The target was the ethyl tert-butyl ether degradation protein EthD.

Target sequence: MAAICIMYPAGAFNLKYFLNNHMPLVQDTWGSEGLESWEAIQLSPGVPYMLQLVLKFEKMQQWDAASTGPNANKVFDDIANFCSVQPEIMRGTIRDSHRTTLKEKKIFGS

Starting binder sequence: NEAIEILKKALKYVDERGSIGISIEVEDIDGIPWYRIAVAGLGMSIPIPSSPEVDRLVNKYFELNRKGLWKSPEAVEILKELIRLVIEYVKENQ

Co-folded model of the target and the binder:
């Protein structure tokens, strides 16, 4: 499984637009092109990035086709609406993963 | 060569769009950094291994981009020089 880590540098960043407009556009554009899941991670202050977006594809070739395909500029053209700089992209292969059994969480009576 | 023709088209796009739709993607393969030049709409991404010259250009481009200068003449020329190095790499490794 491929993980595409998209890092948005620190600076002007419209998080509301990113979550409410950009990510639905990404899902609509690449959901049928092999995008299996994504996570948007708001990073702690003091690092050179505002947000890390992780896209997961079954195969790296699906990312290659999606990001160079005829619809990719719909996504890339939209970046200027929420971020003043271009993102930095890192390609990765997921070597291992594990989901730990969730602890029972007490909301009241704690 | 199909890759070379795509990269020549990418040179023309940079003057109009800067880095919009052109991605420099980073990957570590067995401790060796690689870069991949991906161009939206052209259906291909082209890899090149790290080297002192490629690393310098990539790092300088990222430095300018983080300052918001990705459309500047300096950033545009760096992207063009990177694409030219990828073209040379493809020719040498056919």

All structures and binding effects described here were computed, and none was tested by experiment.

The first mutant combined the binder replacements R17W, S19E, E27Q and G41Y, and its prediction looked like a large step backward. No reliable bound structure emerged. Originally, the binder's Arg17 had hydrogen-bonded to target Asn73 and paired with Asp77, its Glu27 had paired with target Arg91, and its Gly41 had bonded to the backbone of target Thr68 and Gly69. Lost salt bridges or a crowded loop could have been responsible, but no replacement could be singled out. The starting design remained the running best.

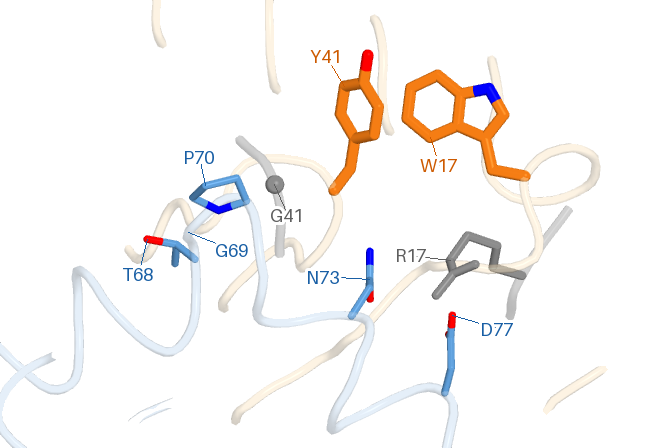
G41Y and R17W are laid onto the earlier pose, with old side chains gray, new ones orange, and target Thr68, Gly69, Pro70, Asn73 and Asp77 blue. These views use one predicted model apiece and draw its polar contacts as dashes; the text counts only contacts that most of the models share.

For the R17Y, E25D, V26Y and A40P mutant, predicted affinity fell relative to the running best. The binder's Asp25 kept the salt bridge to target Arg91, its Tyr26 added packing against target Met90, and its Pro40 rested on target Asn73 instead of Phe76. Binder Tyr17, however, gave up the arginine's bonds to target Asn73 and Asp77, one plausible cost among these changes.

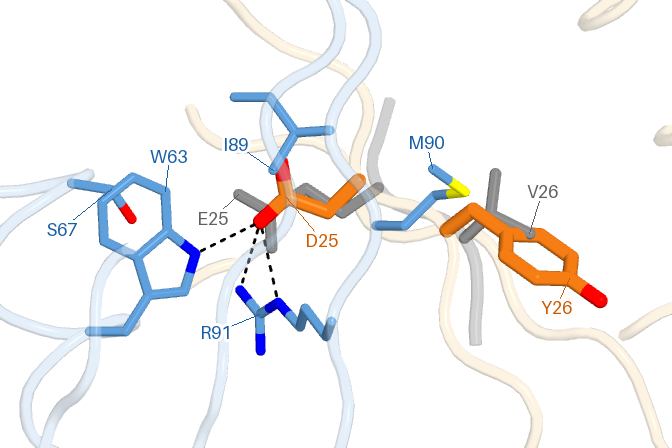
E25D and V26Y are shown with target Trp63, Ser67, Ile89, Met90 and Arg91.

Versus the running best, the V26I mutant was predicted to bind about equally well, and it was not kept. This position in the binder's first strand bonded to target Ile89 and Arg91 through backbone atoms, which isoleucine, another β-branched residue, offered just as valine had.

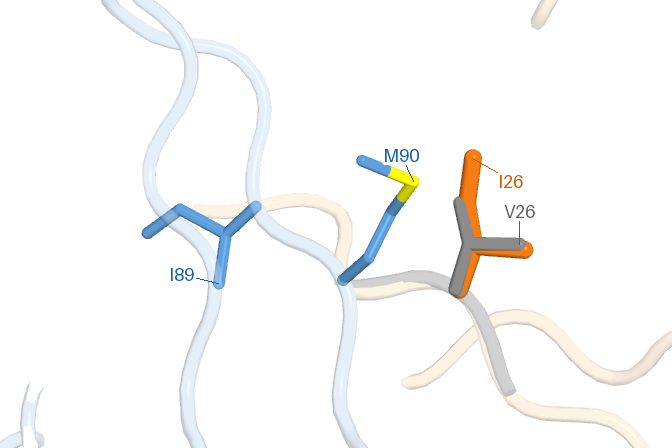
V26I is shown beside target Ile89 and Met90.

The R66A mutant looked like a major setback in the modeling. From the binder's second helix, Arg66 had lain against target Pro9, hydrogen-bonded to Tyr49 and formed a salt bridge with Glu88. Alanine gave no dependable complex, suggesting that this site needed length, positive charge or both.

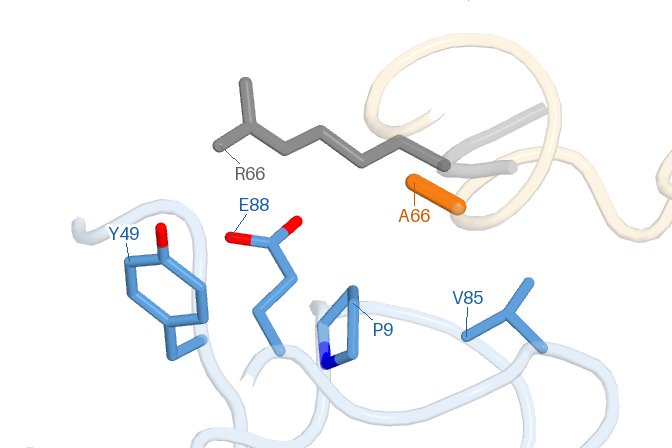
R66A is laid onto the earlier pose near target Pro9, Tyr49, Val85 and Glu88.

For the G43L mutant, computed affinity dropped steeply, and the binder could not be placed with confidence. Its loop residue Gly43 had made a backbone hydrogen bond with target Thr68. That close approach may have required glycine's small size or its unusual freedom of backbone angles.

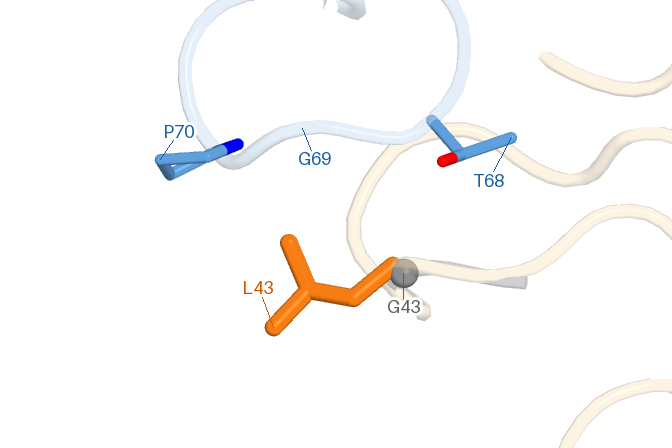
G43L is shown with target Thr68, Gly69 and Pro70.

Versus the running best, the G41L mutant was predicted to be much the weaker binder. Leucine touched target Pro70 and kept the backbone bond to Thr68, but lost the one to Gly69. Binder Arg17 also let go of target Asn73, and binder Glu27 lost its salt bridge, as though added bulk in the loop had shifted the wider interface.

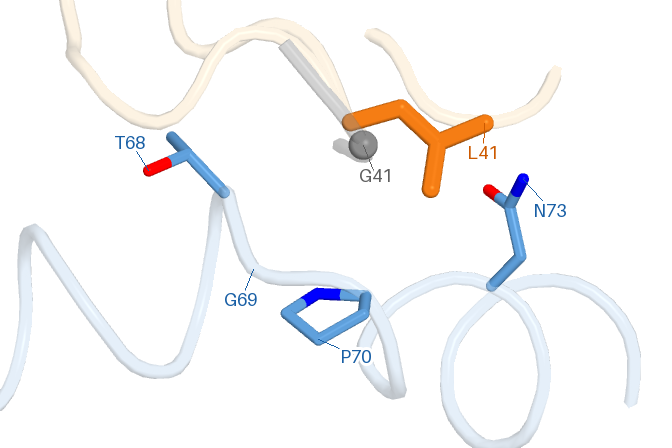
G41L appears beside target Thr68, Gly69, Pro70 and Asn73.

Honestly, the A38G mutant looked like a wash in the prediction, and alanine stayed. Either residue at this position in the binder's second strand only grazed target Thr68. The backbone bond from binder Met44 to that threonine disappeared, as did the packing of binder Glu25 against target Arg91, without evident cost.

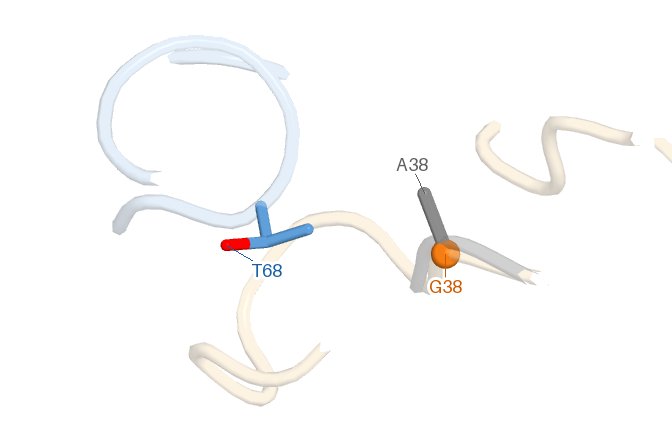
A38G is shown next to target Thr68.

For the E27N mutant, expected affinity fell below that of the running best. Asparagine still lay against target Arg91 but, being neutral, could not preserve the glutamate's salt bridge. That probably contributed, although binder Arg17 also lost its hydrogen bond to target Asn73.

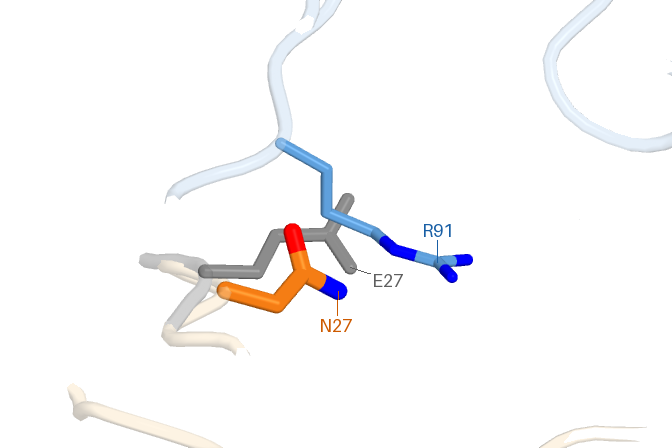
E27N is shown with target Arg91.

Against the running best, the G43E mutant was modeled as a far weaker binder. Where glycine had bonded to the backbone of target Thr68, glutamate left no trustworthy bound arrangement. A charged side chain had now fared like a hydrophobic one, which pointed to a need for glycine itself.

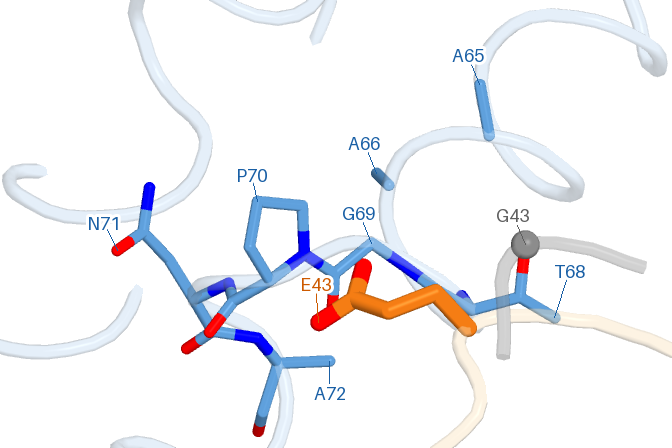
G43E is laid onto the earlier pose near target Thr68, Gly69, Pro70 and their neighbors.

The V39D mutant looked like a large loss in predicted binding. Binder Val39 had only brushed target Ser67 and Thr68, and aspartate made no lasting contact. Yet binder Arg17 lost its links to target Asn73 and Asp77, so the new charge may have acted indirectly by disturbing the loop and its surroundings.

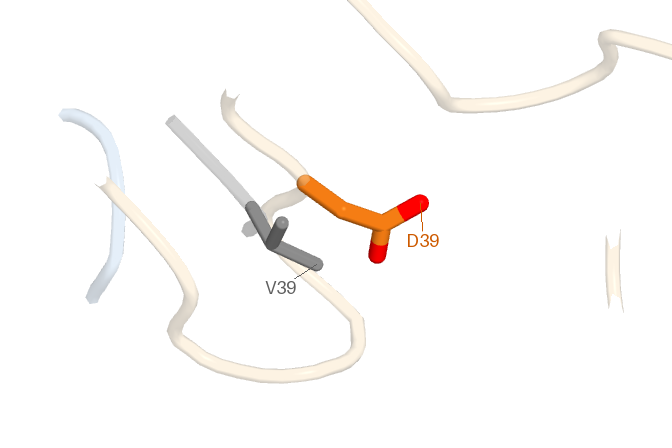
V39D is shown with no target residue near enough to draw.

For the S45R mutant, modeled affinity fell sharply, and no convincing complex formed. Binder Ser45 had sat in the loop, in faint contact with target Asp64 and Thr68. Arginine might seem a natural partner for that aspartate, but there was perhaps too little room for it.

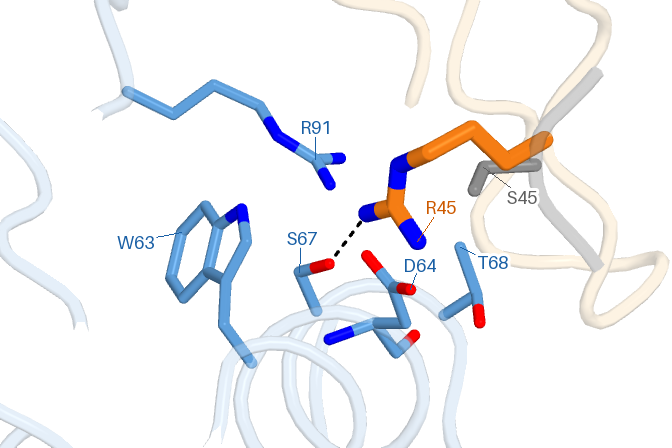
S45R appears among target Trp63, Asp64, Ser67, Thr68 and Arg91.

Versus the running best, the I24L, E25D, R36K and A38Q mutant was expected to bind far more weakly. Binder Lys36 gained a salt bridge to target Asp64, and binder Gln38 hydrogen-bonded to target Trp63, Asp64 and Ser67. Meanwhile, the shorter binder Asp25 stopped packing against target Trp63, and binder Met44 lost its backbone bond to target Thr68. These mixed changes did not explain so large a decline.

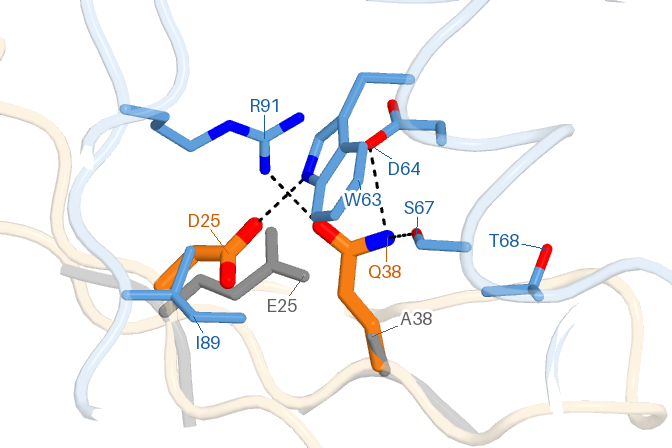
E25D and A38Q are shown with target Trp63, Asp64, Ser67, Thr68, Ile89 and Arg91.

The M44G mutant looked like a large improvement in predicted binding, and it became the running best. Glycine kept the methionine's backbone bond to target Thr68, while neighboring binder Ser45 gained hydrogen bonds to target Asp64 and Arg91. Binder Glu25 also no longer sat close to the like charge of target Asp64. A smaller, more flexible residue may have let the loop settle better.

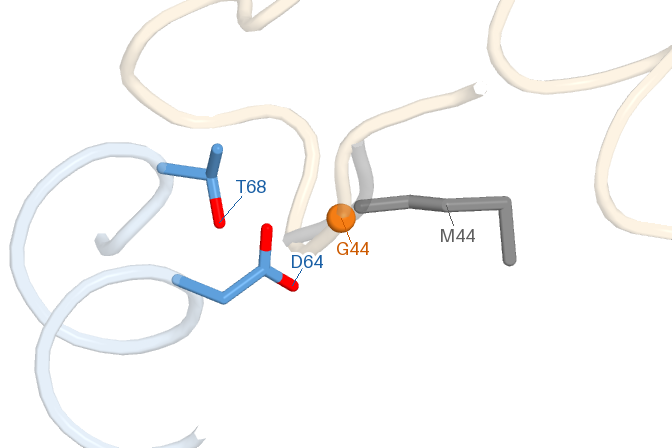
M44G is shown beside target Asp64 and Thr68.

For the L11I, I20T, E25Q and V39A mutant, predicted affinity rose, and all four replacements were carried forward. Binder Gln25 traded the salt bridge with target Arg91 for a hydrogen bond, kept its bond to Trp63 and added one to Ser67. A neutral amide plausibly suited a site near both target Arg91 and Asp64, though its contribution was not isolated. The binder's Ile11 made no steady contact, its Thr20 eased away from target Asp77, and its Ala39 only skimmed the surface.

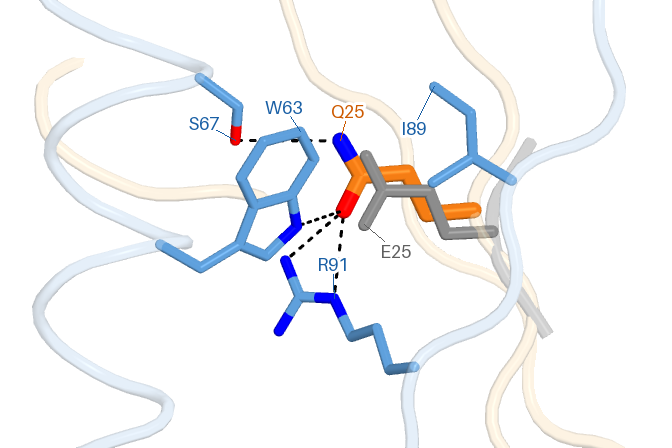
E25Q appears with target Trp63, Ser67, Ile89 and Arg91.

Versus the running best, the F62R mutant was predicted to be the stronger binder, and it took over. Like phenylalanine, arginine leaned on target Glu88 from the binder's second helix. Its positive charge probably suited that acidic neighbor, although no salt bridge formed between them. Elsewhere, binder Glu27 regained its salt bridge to target Arg91, and binder Val26 and Ala40 picked up packing against target Met90 and Ala72, respectively.

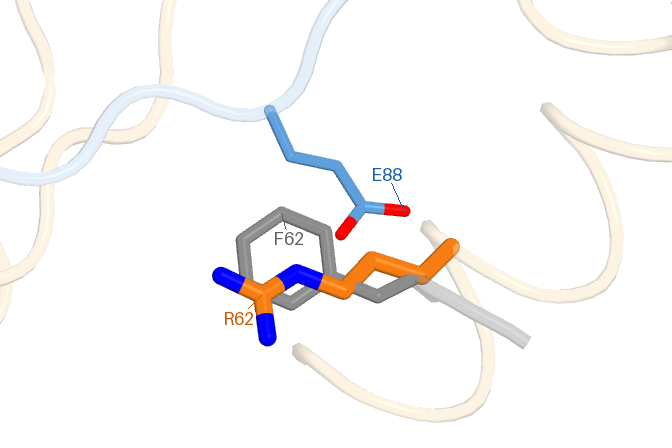
F62R is shown next to target Glu88.

The G41H mutant looked like a long step backward in the modeling. Histidine retained the glycine's backbone bonds to target Thr68 and Gly69, touched Pro70 and hydrogen-bonded to Asn73. Binder Gln25 and Val26 lost contact with target Ser67 and Met90, respectively, but the contacts hardly accounted for the size of the penalty. As with leucine, a side chain here may have strained the loop.

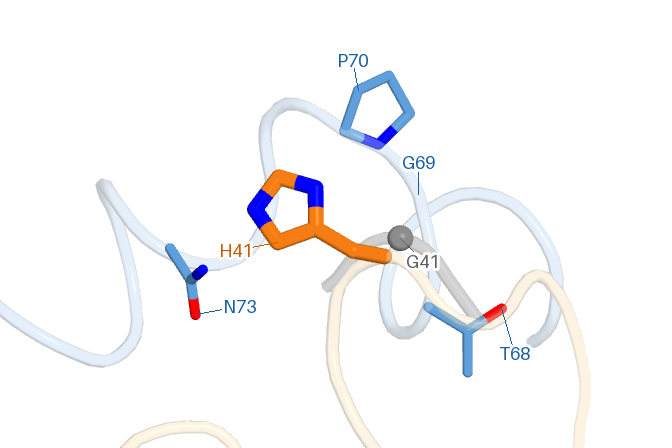
G41H appears beside target Thr68, Gly69, Pro70 and Asn73.

For the R17L, E27K, A38T and R62A mutant, computed affinity fell far below the running best, with no credible placement on the target. The replacements removed positive charges near target Asp77 and Glu88, put one beside target Arg91, and enlarged a side chain near target Thr68. Poorer charge matching was a likely cause, though the individual effects could not be separated.

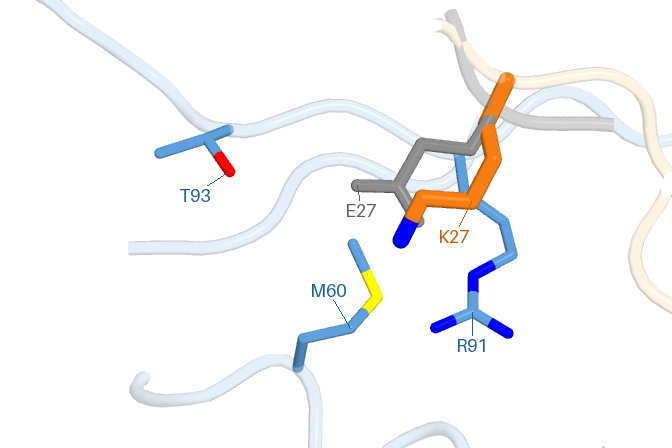
E27K is laid onto the earlier pose near target Met60, Arg91 and Thr93.

Versus the running best, the R66K mutant was predicted to be about as good a binder, and arginine was retained. Lysine lost the hydrogen bond to target Tyr49 and the salt bridge to Glu88, and merely grazed Val85. Given how poorly alanine had fared, a long, positive side chain seemed to matter more than those particular bonds.

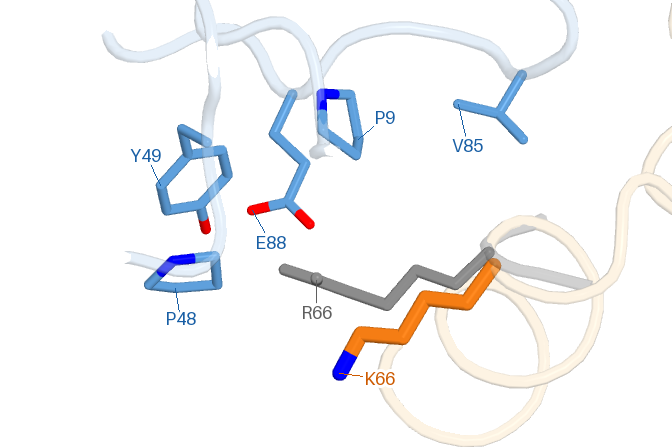
R66K is shown with target Pro9, Pro48, Tyr49, Val85 and Glu88.

The best design overall carried L11I, I20T, E25Q, V39A, M44G and F62R. It was predicted to bind far better than the starting design, and its interface was modeled with confidence.

Final binder sequence: NEAIEILKKAIKYVDERGSTGISIQVEDIDGIPWYRIAAAGLGGSIPIPSSPEVDRLVNKYRELNRKGLWKSPEAVEILKELIRLVIEYVKENQ

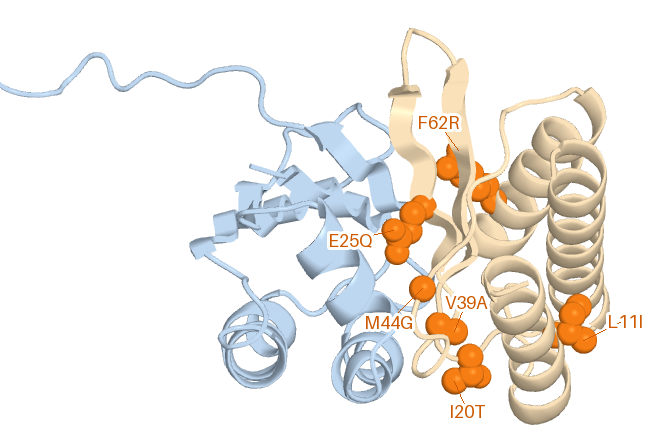
The final complex is shown with the target pale blue, the binder pale orange and the side chains that differ from the start as orange spheres.

Taken together, the predictions favored a binder strand that paired with the backbone of target Ile89 and Arg91, with valine or isoleucine at binder position 26. Beside it, they favored glutamate at 27 for target Arg91, and the best design used glutamine at 25, adopted in a group, to bond with target Trp63, Ser67 and Arg91. Around target Thr68, they favored a binder loop with glycines at 41, 43 and 44.

The favored binder also presented positive side chains toward target acids: its Arg17, never varied alone, toward Asp77, and its Arg62 and Arg66 toward Glu88, with lysine tolerated at 66. Binder Asn65 and Trp70 held the backbone of target Gln86 and Ser84, respectively, but went untested. In the binder, the predictions argued against bulk at 41 or 43, aspartate at 39, arginine at 45, alanine at 66 and loss of the negative charge at 27. Extra contacts near the glycine-rich loop did not by themselves mean better predicted binding.